Side-chain swaps in a minibinder against 8-oxo-dGTP diphosphatase

A glutamine in a loop of the target, 8-oxo-dGTP diphosphatase from Actinomycetes, had unusual company for a polar residue: a valine and two phenylalanines of the starting 69-residue minibinder rested against it. Every structure described here was modelled, and each effect on binding came from a computed interface score rather than an experiment.

Target sequence: MAKVVVGAAIVRDGAVLAAQRSYPHQLAGYWELPGGQVEPGESEKDALRRECREELAVDVHIGHHLGGTDLPGGSLLRIYAATLTDPAREPVALEHAALRWVTGDALDDVDWLPGDRVLLPRLRTLIGSDPDAGPSATGLDVDPAGTAANITRTNQQRPGG

Starting binder sequence: PPRPLTPEEQARFEELMAEMEEHHERYGGPFDDDPELARRVDESFAEYKRNGREDLLDRFLRLMQEYIR

The two are predicted to dock like this:
Amino acid sequence: MAKVVVGAAIVRDGAVLAAQRSYPHQLAGYWELPGGQVEPGESEKDALRRECREELAVDVHIGHHLGGTDLPGGSLLRIYAATLTDPAREPVALEHAALRWVTGDALDDVDWLPGDRVLLPRLRTLIGSDPDAGPSATGLDVDPAGTAANITRTNQQRPGG
Amino acid sequence: PPRPLTPEEQARFEELMAEMEEHHERYGGPFDDDPELARRVDESFAEYKRNGREDLLDRFLRLMQEYIR
């Protein structure tokens, strides 16, 4: 039974929102991007807006398709970049055990479900260029190994400012 | 990295995966409605964790994601 599953990479201030599963107990404690199945007659973006309201009690602006993967069994996972329509509205864990804003440097330390883990390179790039997170969207290229040797002085110096 | 599976271990793993897929096709939901299957899935999952079989856990978790999502 092939299906389309959508997920939202919601970005704020250089971090992406991860949601910790509460069930089933085999998946409990693992983290995922919030989302769910696209219903018949529903667009992928409308499905994401619906899922974000149901799971997180927030409205989102859905941006570009970030990437996807085939899941075992023939389903498709399609991930979209997203931002909160109202940045003052904190997401609420309505279905998940916990929520966490994960920075790019912390992405590898989170126990992502395997289907989401393949997207980490795409998430890292997105976080570094988030238009709502500040100046990183304009090509700031801070290399952790060369913090003082910024490539073109388009550097994001968030820890210093 | 974990040692290669024996043919017996691989066959048992593949049988479990097939049984989970068949349950999903037939009932469409999680294992809550089949406590006996749920126990067998749980026992195998715990065994894979105890024995450090991250390769089996990864494949198991991928199927669970599709089954649940």

That glutamine was Q26, and the binder residues around it were V41 and F45 in helix 2 and F60 in helix 3. Binder D42 hydrogen-bonded to its neighbour, target H25. Helix 3 also reached the target's L71 to S75 and L113 to R117 stretches, and the binder ended in a short loop holding I68 and R69. Each mutant was made from, and compared with, the best design so far, called the baseline.

F45->V/M64->A ranked worse than the starting design. The short valine made no lasting contact where phenylalanine had met target Q26. In helix 3, alanine kept methionine's contact with target L27 but lost P24. Binder F31 now touched Q26, and binder E66 gained hydrogen bonds to the target backbone, but these apparently did not make up for trimming two large side chains.

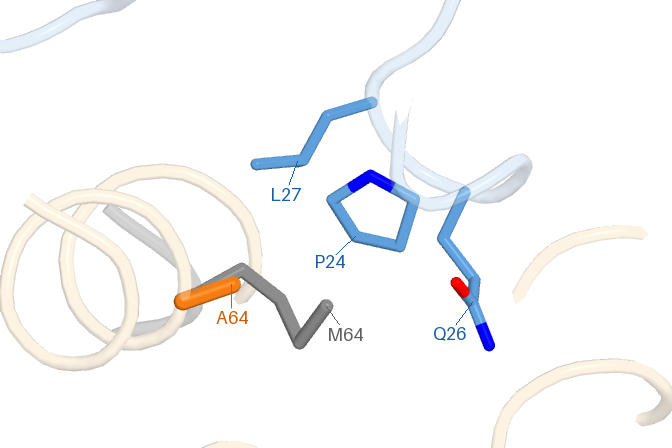
M64->A beside target P24, Q26 and L27, with the old side chain gray, the new one orange and target residues blue. Throughout, dashed lines are the polar contacts of just the one model drawn; the text counts only contacts that most of the models share.

F45->H/Q65->W came out behind in the prediction. Binder F45 had leaned on target Q26, while Q65, in helix 3, had touched target L113 and hydrogen-bonded to D116 and the G115 backbone. The mutant could not be placed reliably, so its contacts were unknown. Tryptophan lacks glutamine's ability to both donate and accept hydrogen bonds, but either swap could have been responsible.

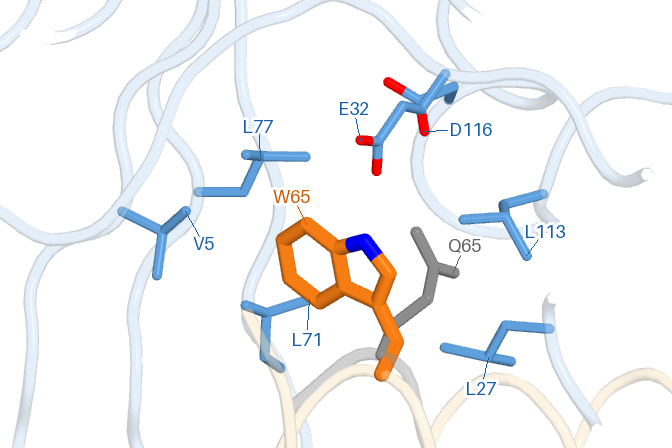
Q65->W with target V5, L27, E32, L71, L77, L113 and D116.

L61->V/R62->D, both in helix 3, was predicted to bind more weakly. Valine retained leucine's contacts with target Y30 and P114 and added L27. Aspartate stayed against target P72 and P114 and bonded to the G115 backbone, while binder Q65 lost its own bond there and binder F60 left target Q26. Those losses, or a new negative charge near the target's acidic D116, may have outweighed the gains.

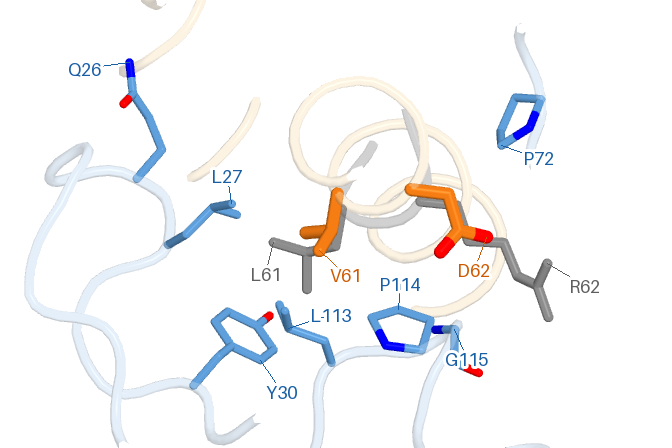
L61->V/R62->D with target residues including L27, Y30, P72, P114 and G115.

H24->Y/Q65->E ranked about level with the baseline and was not kept. Binder H24, in helix 1, had only grazed target K3, and tyrosine found no regular partner. Glutamate, nearly the same shape as glutamine, preserved the contacts with target L113 and G115 and added P114. It also traded the hydrogen bond to target D116 for a close approach of like charges, with no evident net cost to the pair.

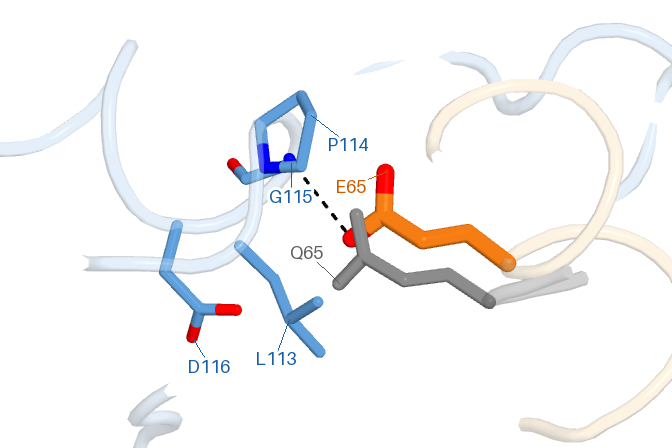
Q65->E beside target L113, P114, G115 and D116.

The single swap D42->N was inferior by the score. Aspartate had both touched and hydrogen-bonded to target H25, whereas the asparagine mutant had no dependable docked arrangement. Because these side chains are almost equal in size, the result suggested that the charged carboxylate mattered beside the histidine.

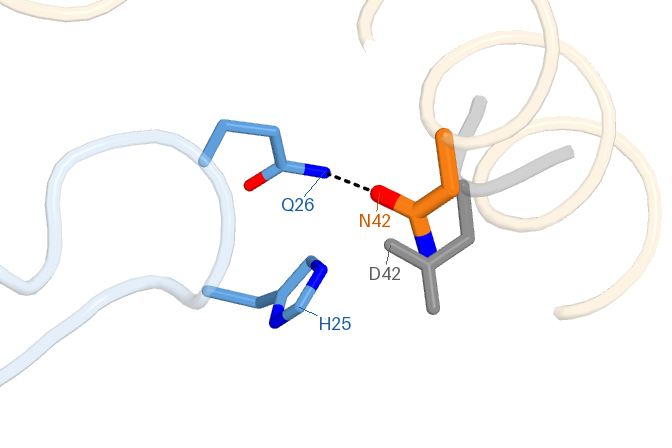
D42->N next to target H25 and Q26.

With H24->D/D42->K, the design ranked far worse. Its position on the target was uncertain, leaving no new contacts to interpret. Lysine put a long, positive side chain where aspartate had bonded to target H25. That seemed a likelier cause than losing binder H24's faint touch on target K3, although the two swaps were not separated.

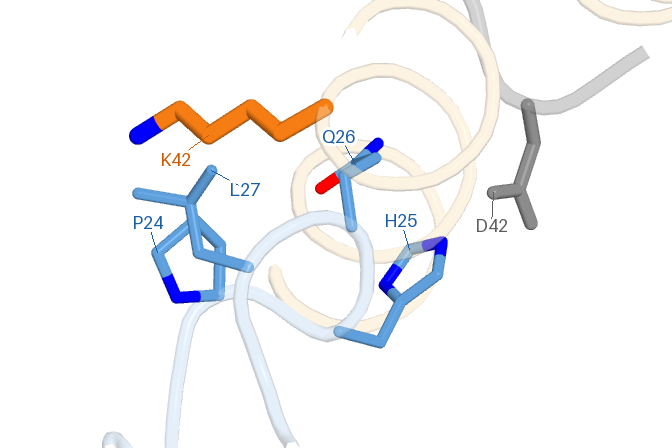
D42->K, laid onto the earlier design's pose, with target P24, H25, Q26 and L27.

M64->I/Q65->E left predicted binding essentially unchanged, so the starting design remained the baseline. Isoleucine lay against target Q26 and L27 instead of P24 and L27, and binder F60 lost contact with Q26. Glutamate again held target L113 and the G115 backbone without bonding to D116, a second hint that this particular bond was dispensable.

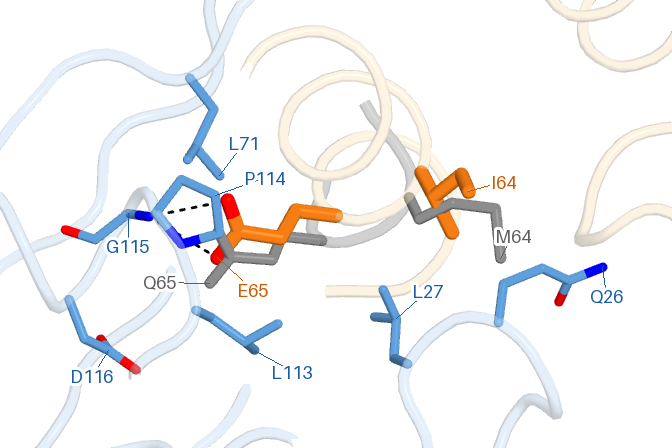
M64->I/Q65->E with target residues including Q26, L27, L113, G115 and D116.

V41->N/F45->V came out behind the baseline in the prediction. Both new helix 2 side chains still touched target Q26, and binder R62 gained a hydrogen bond to target T69. However, binder D42 lost its bond to target H25. The swaps may have changed how helix 2 sat against the loop, disturbing a residue that had not itself been altered.

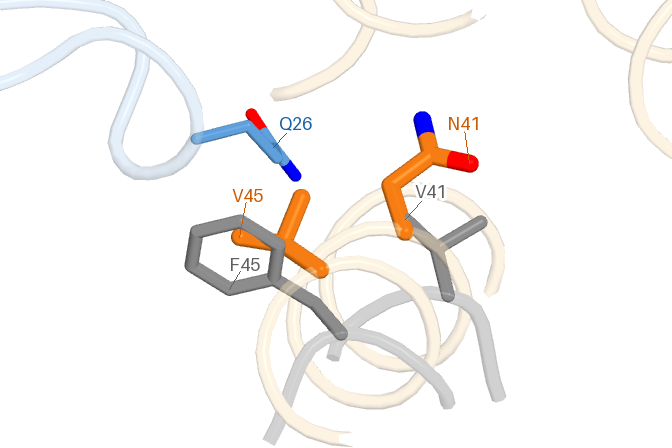
V41->N/F45->V beside target Q26.

I68->Q was predicted to bind more tightly and became the baseline. In the binder's terminal loop, isoleucine had simply rested on target P24. Glutamine kept that contact and added a backbone hydrogen bond with target R21, while binder E66 gained one to the backbone of target S75. Since the R21 bond involved main chain, glutamine may have helped by letting the tail settle differently.

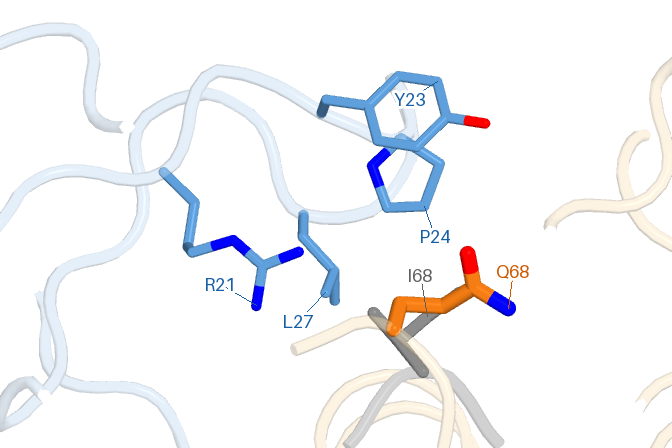
I68->Q with target R21, Y23, P24 and L27.

E25->Y/F45->Q was superior by the score, and both swaps were carried forward alongside Q68. Binder position 25, in helix 1, had no persistent target contact before or after. Glutamine at 45 still lay against target Q26 but also hydrogen-bonded to its backbone, which a phenylalanine ring cannot do. Binder P30, V41 and D42 picked up packing against target P24, Q26 and H25 respectively, while binder M64 left P24. The new bond was a plausible explanation, though an indirect contribution from the tyrosine remained possible.

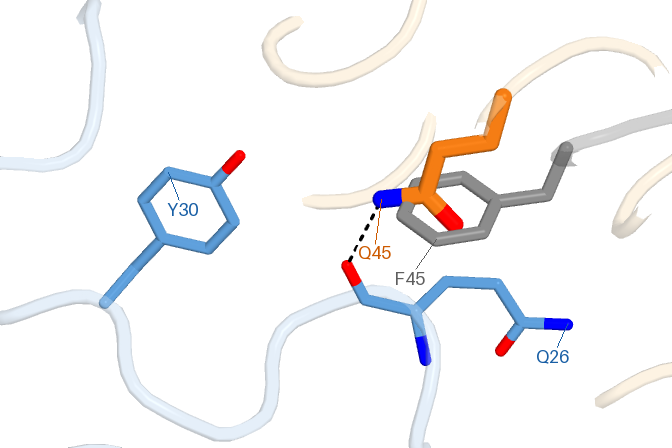
F45->Q beside target Q26 and Y30.

Q65->W, now on its own, ranked worse. The large ring reached target V5, L27, L71 and L77 as well as L113, and hydrogen-bonded to E32. In exchange, glutamine's bonds to target G115 and D116 disappeared, and binder P30 came off target P24. Broader hydrophobic contact apparently could not replace a well-placed polar group.

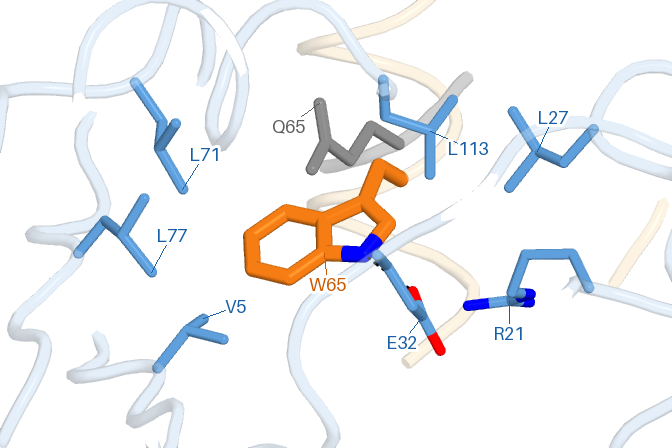
Q65->W among target V5, R21, L27, E32, L71, L77 and L113.

Weaker binding was predicted for D58->K/Q65->Y. Tyrosine behaved much like tryptophan, meeting target V5, L71, L77 and L113 while giving up both of glutamine's hydrogen bonds. Lysine at 58, in helix 3, kept the contact with target P114 but brought positive charge near target R117, the aspartate's salt-bridge partner in the starting model. Either change could have hurt, despite a new bond from binder R62 to target T69.

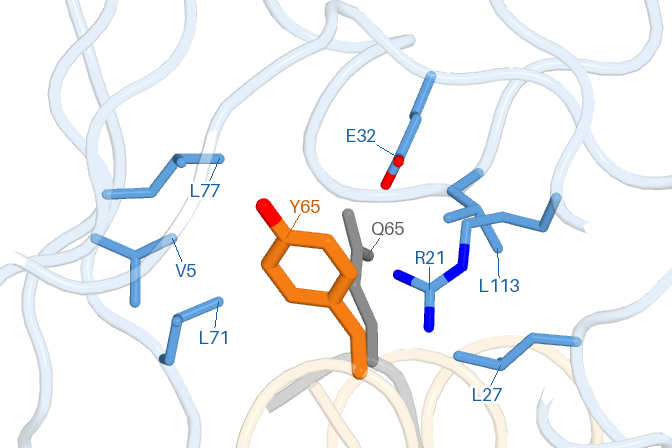
Q65->Y with target residues including V5, L71, L77 and L113.

Q45->H came out far behind in the prediction. Histidine still touched target Q26 but made no bond to its backbone, and binder P30 and D42 lost their packing on target P24 and H25. This single swap showed that position 45 mattered in its own right. The flexible amide probably reached the backbone at an angle that the rigid ring could not match.

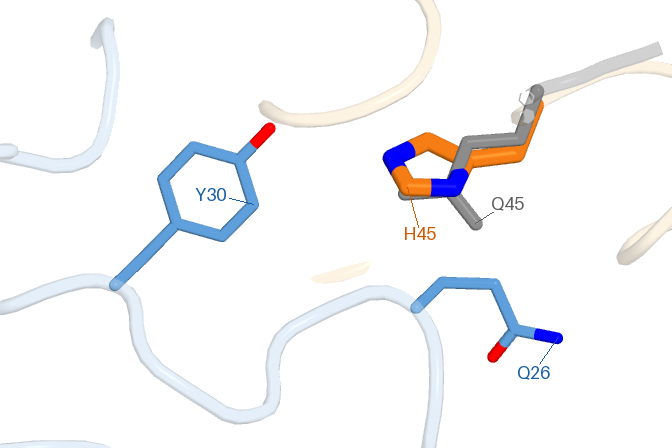
Q45->H next to target Q26 and Y30.

E14->W/D42->E was far inferior by the score. Neither residue at binder position 14, in helix 1, engaged the target consistently. In this baseline D42 had hydrogen-bonded to both target H25 and Q26; glutamate touched both but bonded only to Q26. Binder V41 and F60 also came away from Q26, and binder P30 from target Y23. One extra methylene may have misplaced the carboxylate, although an effect of the tryptophan could not be excluded.

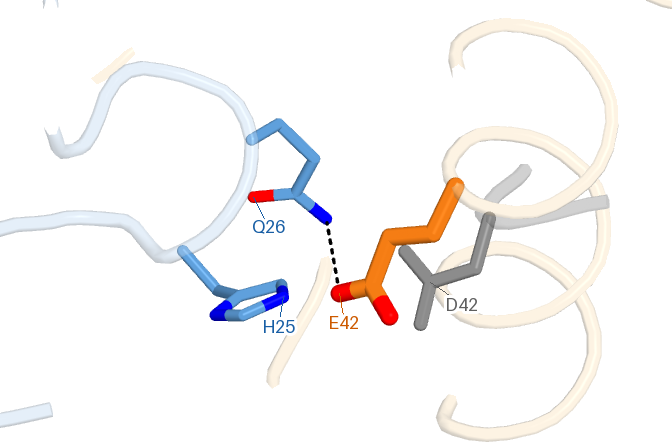
D42->E beside target H25 and Q26.

D58->L/L61->Y ranked far worse than the baseline. Both original residues had rested on target P114, with binder L61 also meeting target Y30. The mutant gave no trustworthy model of the complex, so contacts could not explain the result. Removing an acid near target R117 and crowding the leucine's space with a ring were both possible causes.

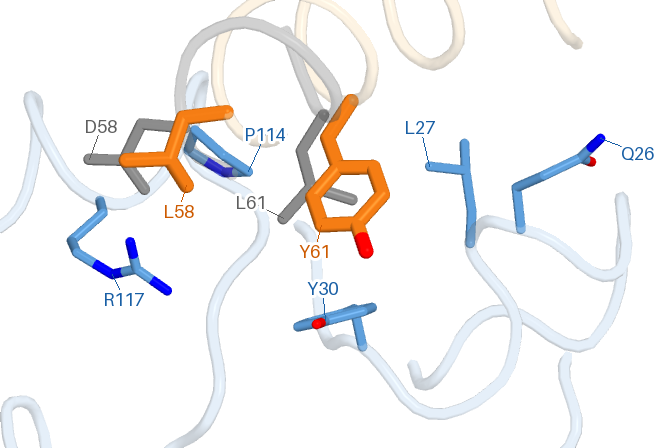
D58->L/L61->Y with target Q26, L27, Y30, P114 and R117.

L61->G/E66->H was predicted to bind far more weakly, and no reliable binding geometry emerged. Glycine removed the side chain that had met target Y30 and P114, and it also tends to loosen helices. Histidine replaced a helix 3 glutamate that had nestled against target L71, P72, G73 and S75, hydrogen-bonding to the last two. Either loss might have been enough to unseat the helix.

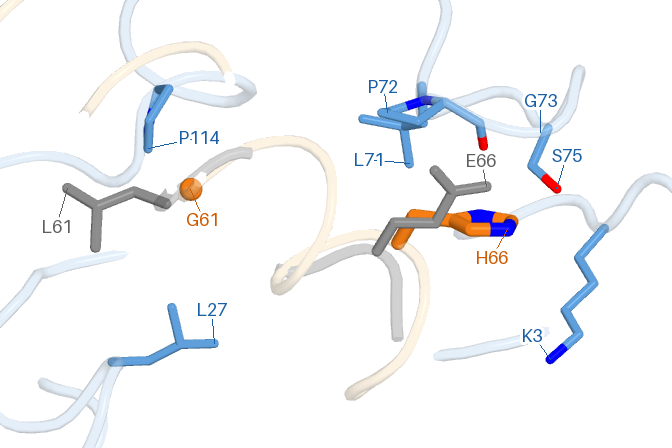
L61->G/E66->H with target residues including L71, P72, G73, S75 and P114.

Q45->V/Q68->I fell far behind in the prediction. Valine lost both the packing and the hydrogen bond at target Q26. The restored isoleucine touched target R21, P24 and L27 but lacked the backbone bond with R21. A salt bridge gained between binder R69 and target D116 did not rescue the design, consistent with the two lost hydrogen bonds being worth more together.

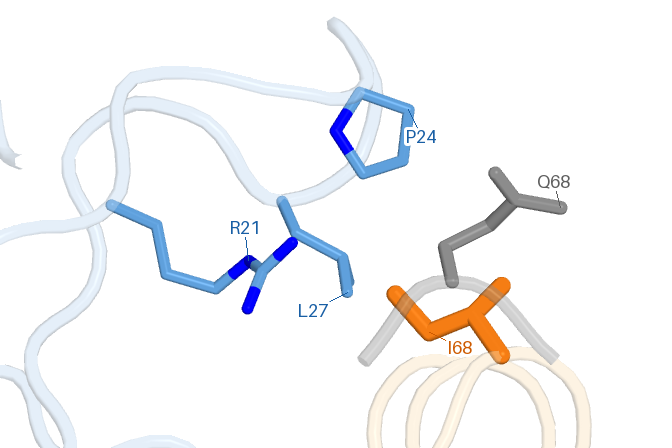
Q68->I beside target R21, P24 and L27.

R62->M/M64->F came out ahead in the prediction, and both swaps joined the baseline. Methionine kept arginine's contacts with target P72 and P114 and added L71 and G115, so an uncharged, flexible chain seemed to suit this largely nonpolar patch. Phenylalanine at 64 met the same target residues as before, Q26 and L27, perhaps covering them more fully. Binder P30 and V41 lost contact with target Y23 and Q26. Neither swap was tested alone, so the gain belonged to the pair.

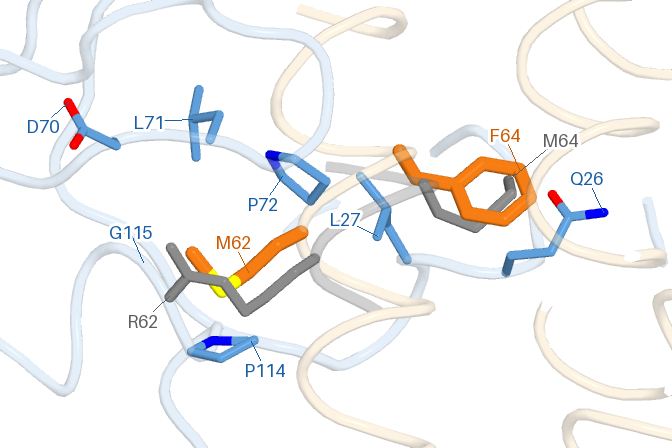
R62->M/M64->F with target residues including Q26, L27, L71, P72, P114 and G115.

D58->F/F60->W ranked far worse. Phenylalanine at 58 still touched target P114 but could not form the salt bridge that aspartate had made with R117 in this baseline. Tryptophan at 60 met target Q26 just as its predecessor had. The missing charge pair was the most visible explanation, though the added bulk may also have contributed.

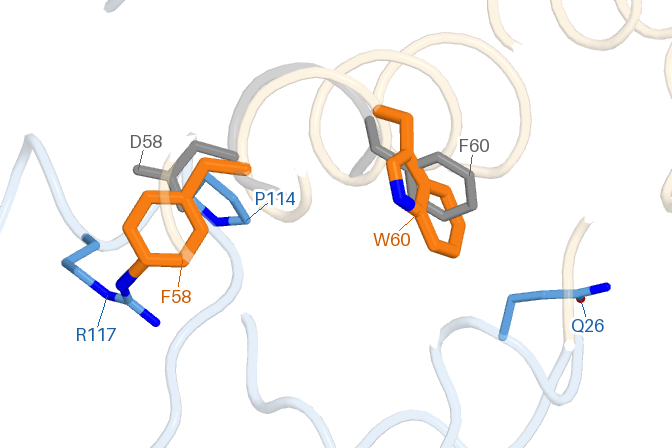
D58->F/F60->W with target Q26, P114 and R117.

The best design overall therefore carried E25->Y/F45->Q/R62->M/M64->F/I68->Q. It ranked far better than the start, and its interface was predicted with confidence.

Final binder sequence: PPRPLTPEEQARFEELMAEMEEHHYRYGGPFDDDPELARRVDESQAEYKRNGREDLLDRFLMLFQEYQR

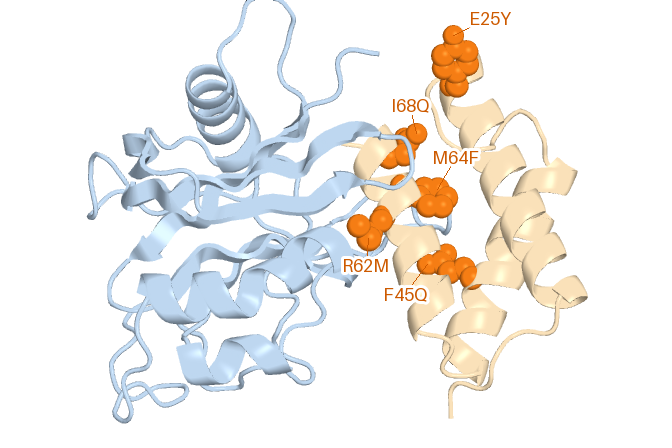
The whole final complex, with the target pale blue, the binder pale orange and side chains that differ from the start as orange spheres.

Taken together, the predictions favored a binder that met the target's H25 and Q26 with precisely sized polar groups: aspartate at 42 for the histidine and glutamine at 45 for the Q26 backbone. Glutamine at binder position 68 was preferred to isoleucine beside target R21 and P24. Along helix 3, the favored design placed hydrophobic F60, L61, M62 and F64 against target Q26, L27, Y30, L71, P72 and P114. Polar residues flanked this packing, with binder D58 paired to target R117, Q65 bonded to target G115 and D116, and E66 holding the target's G73 to S75 segment. Glutamate appeared tolerable at 65.

The clearest things to avoid in the binder, each shown by a single swap, were asparagine at 42, histidine at 45 and tryptophan at 65. Paired swaps also argued, less directly, against lysine or glutamate at 42, valine at 45, tyrosine at 65, removing the acids at 58 and 66, and shrinking or enlarging the leucine at 61. In these models, extra hydrophobic contact was favored where the main hydrogen bonds and the salt bridge to target R117 survived, and disfavored where it replaced them.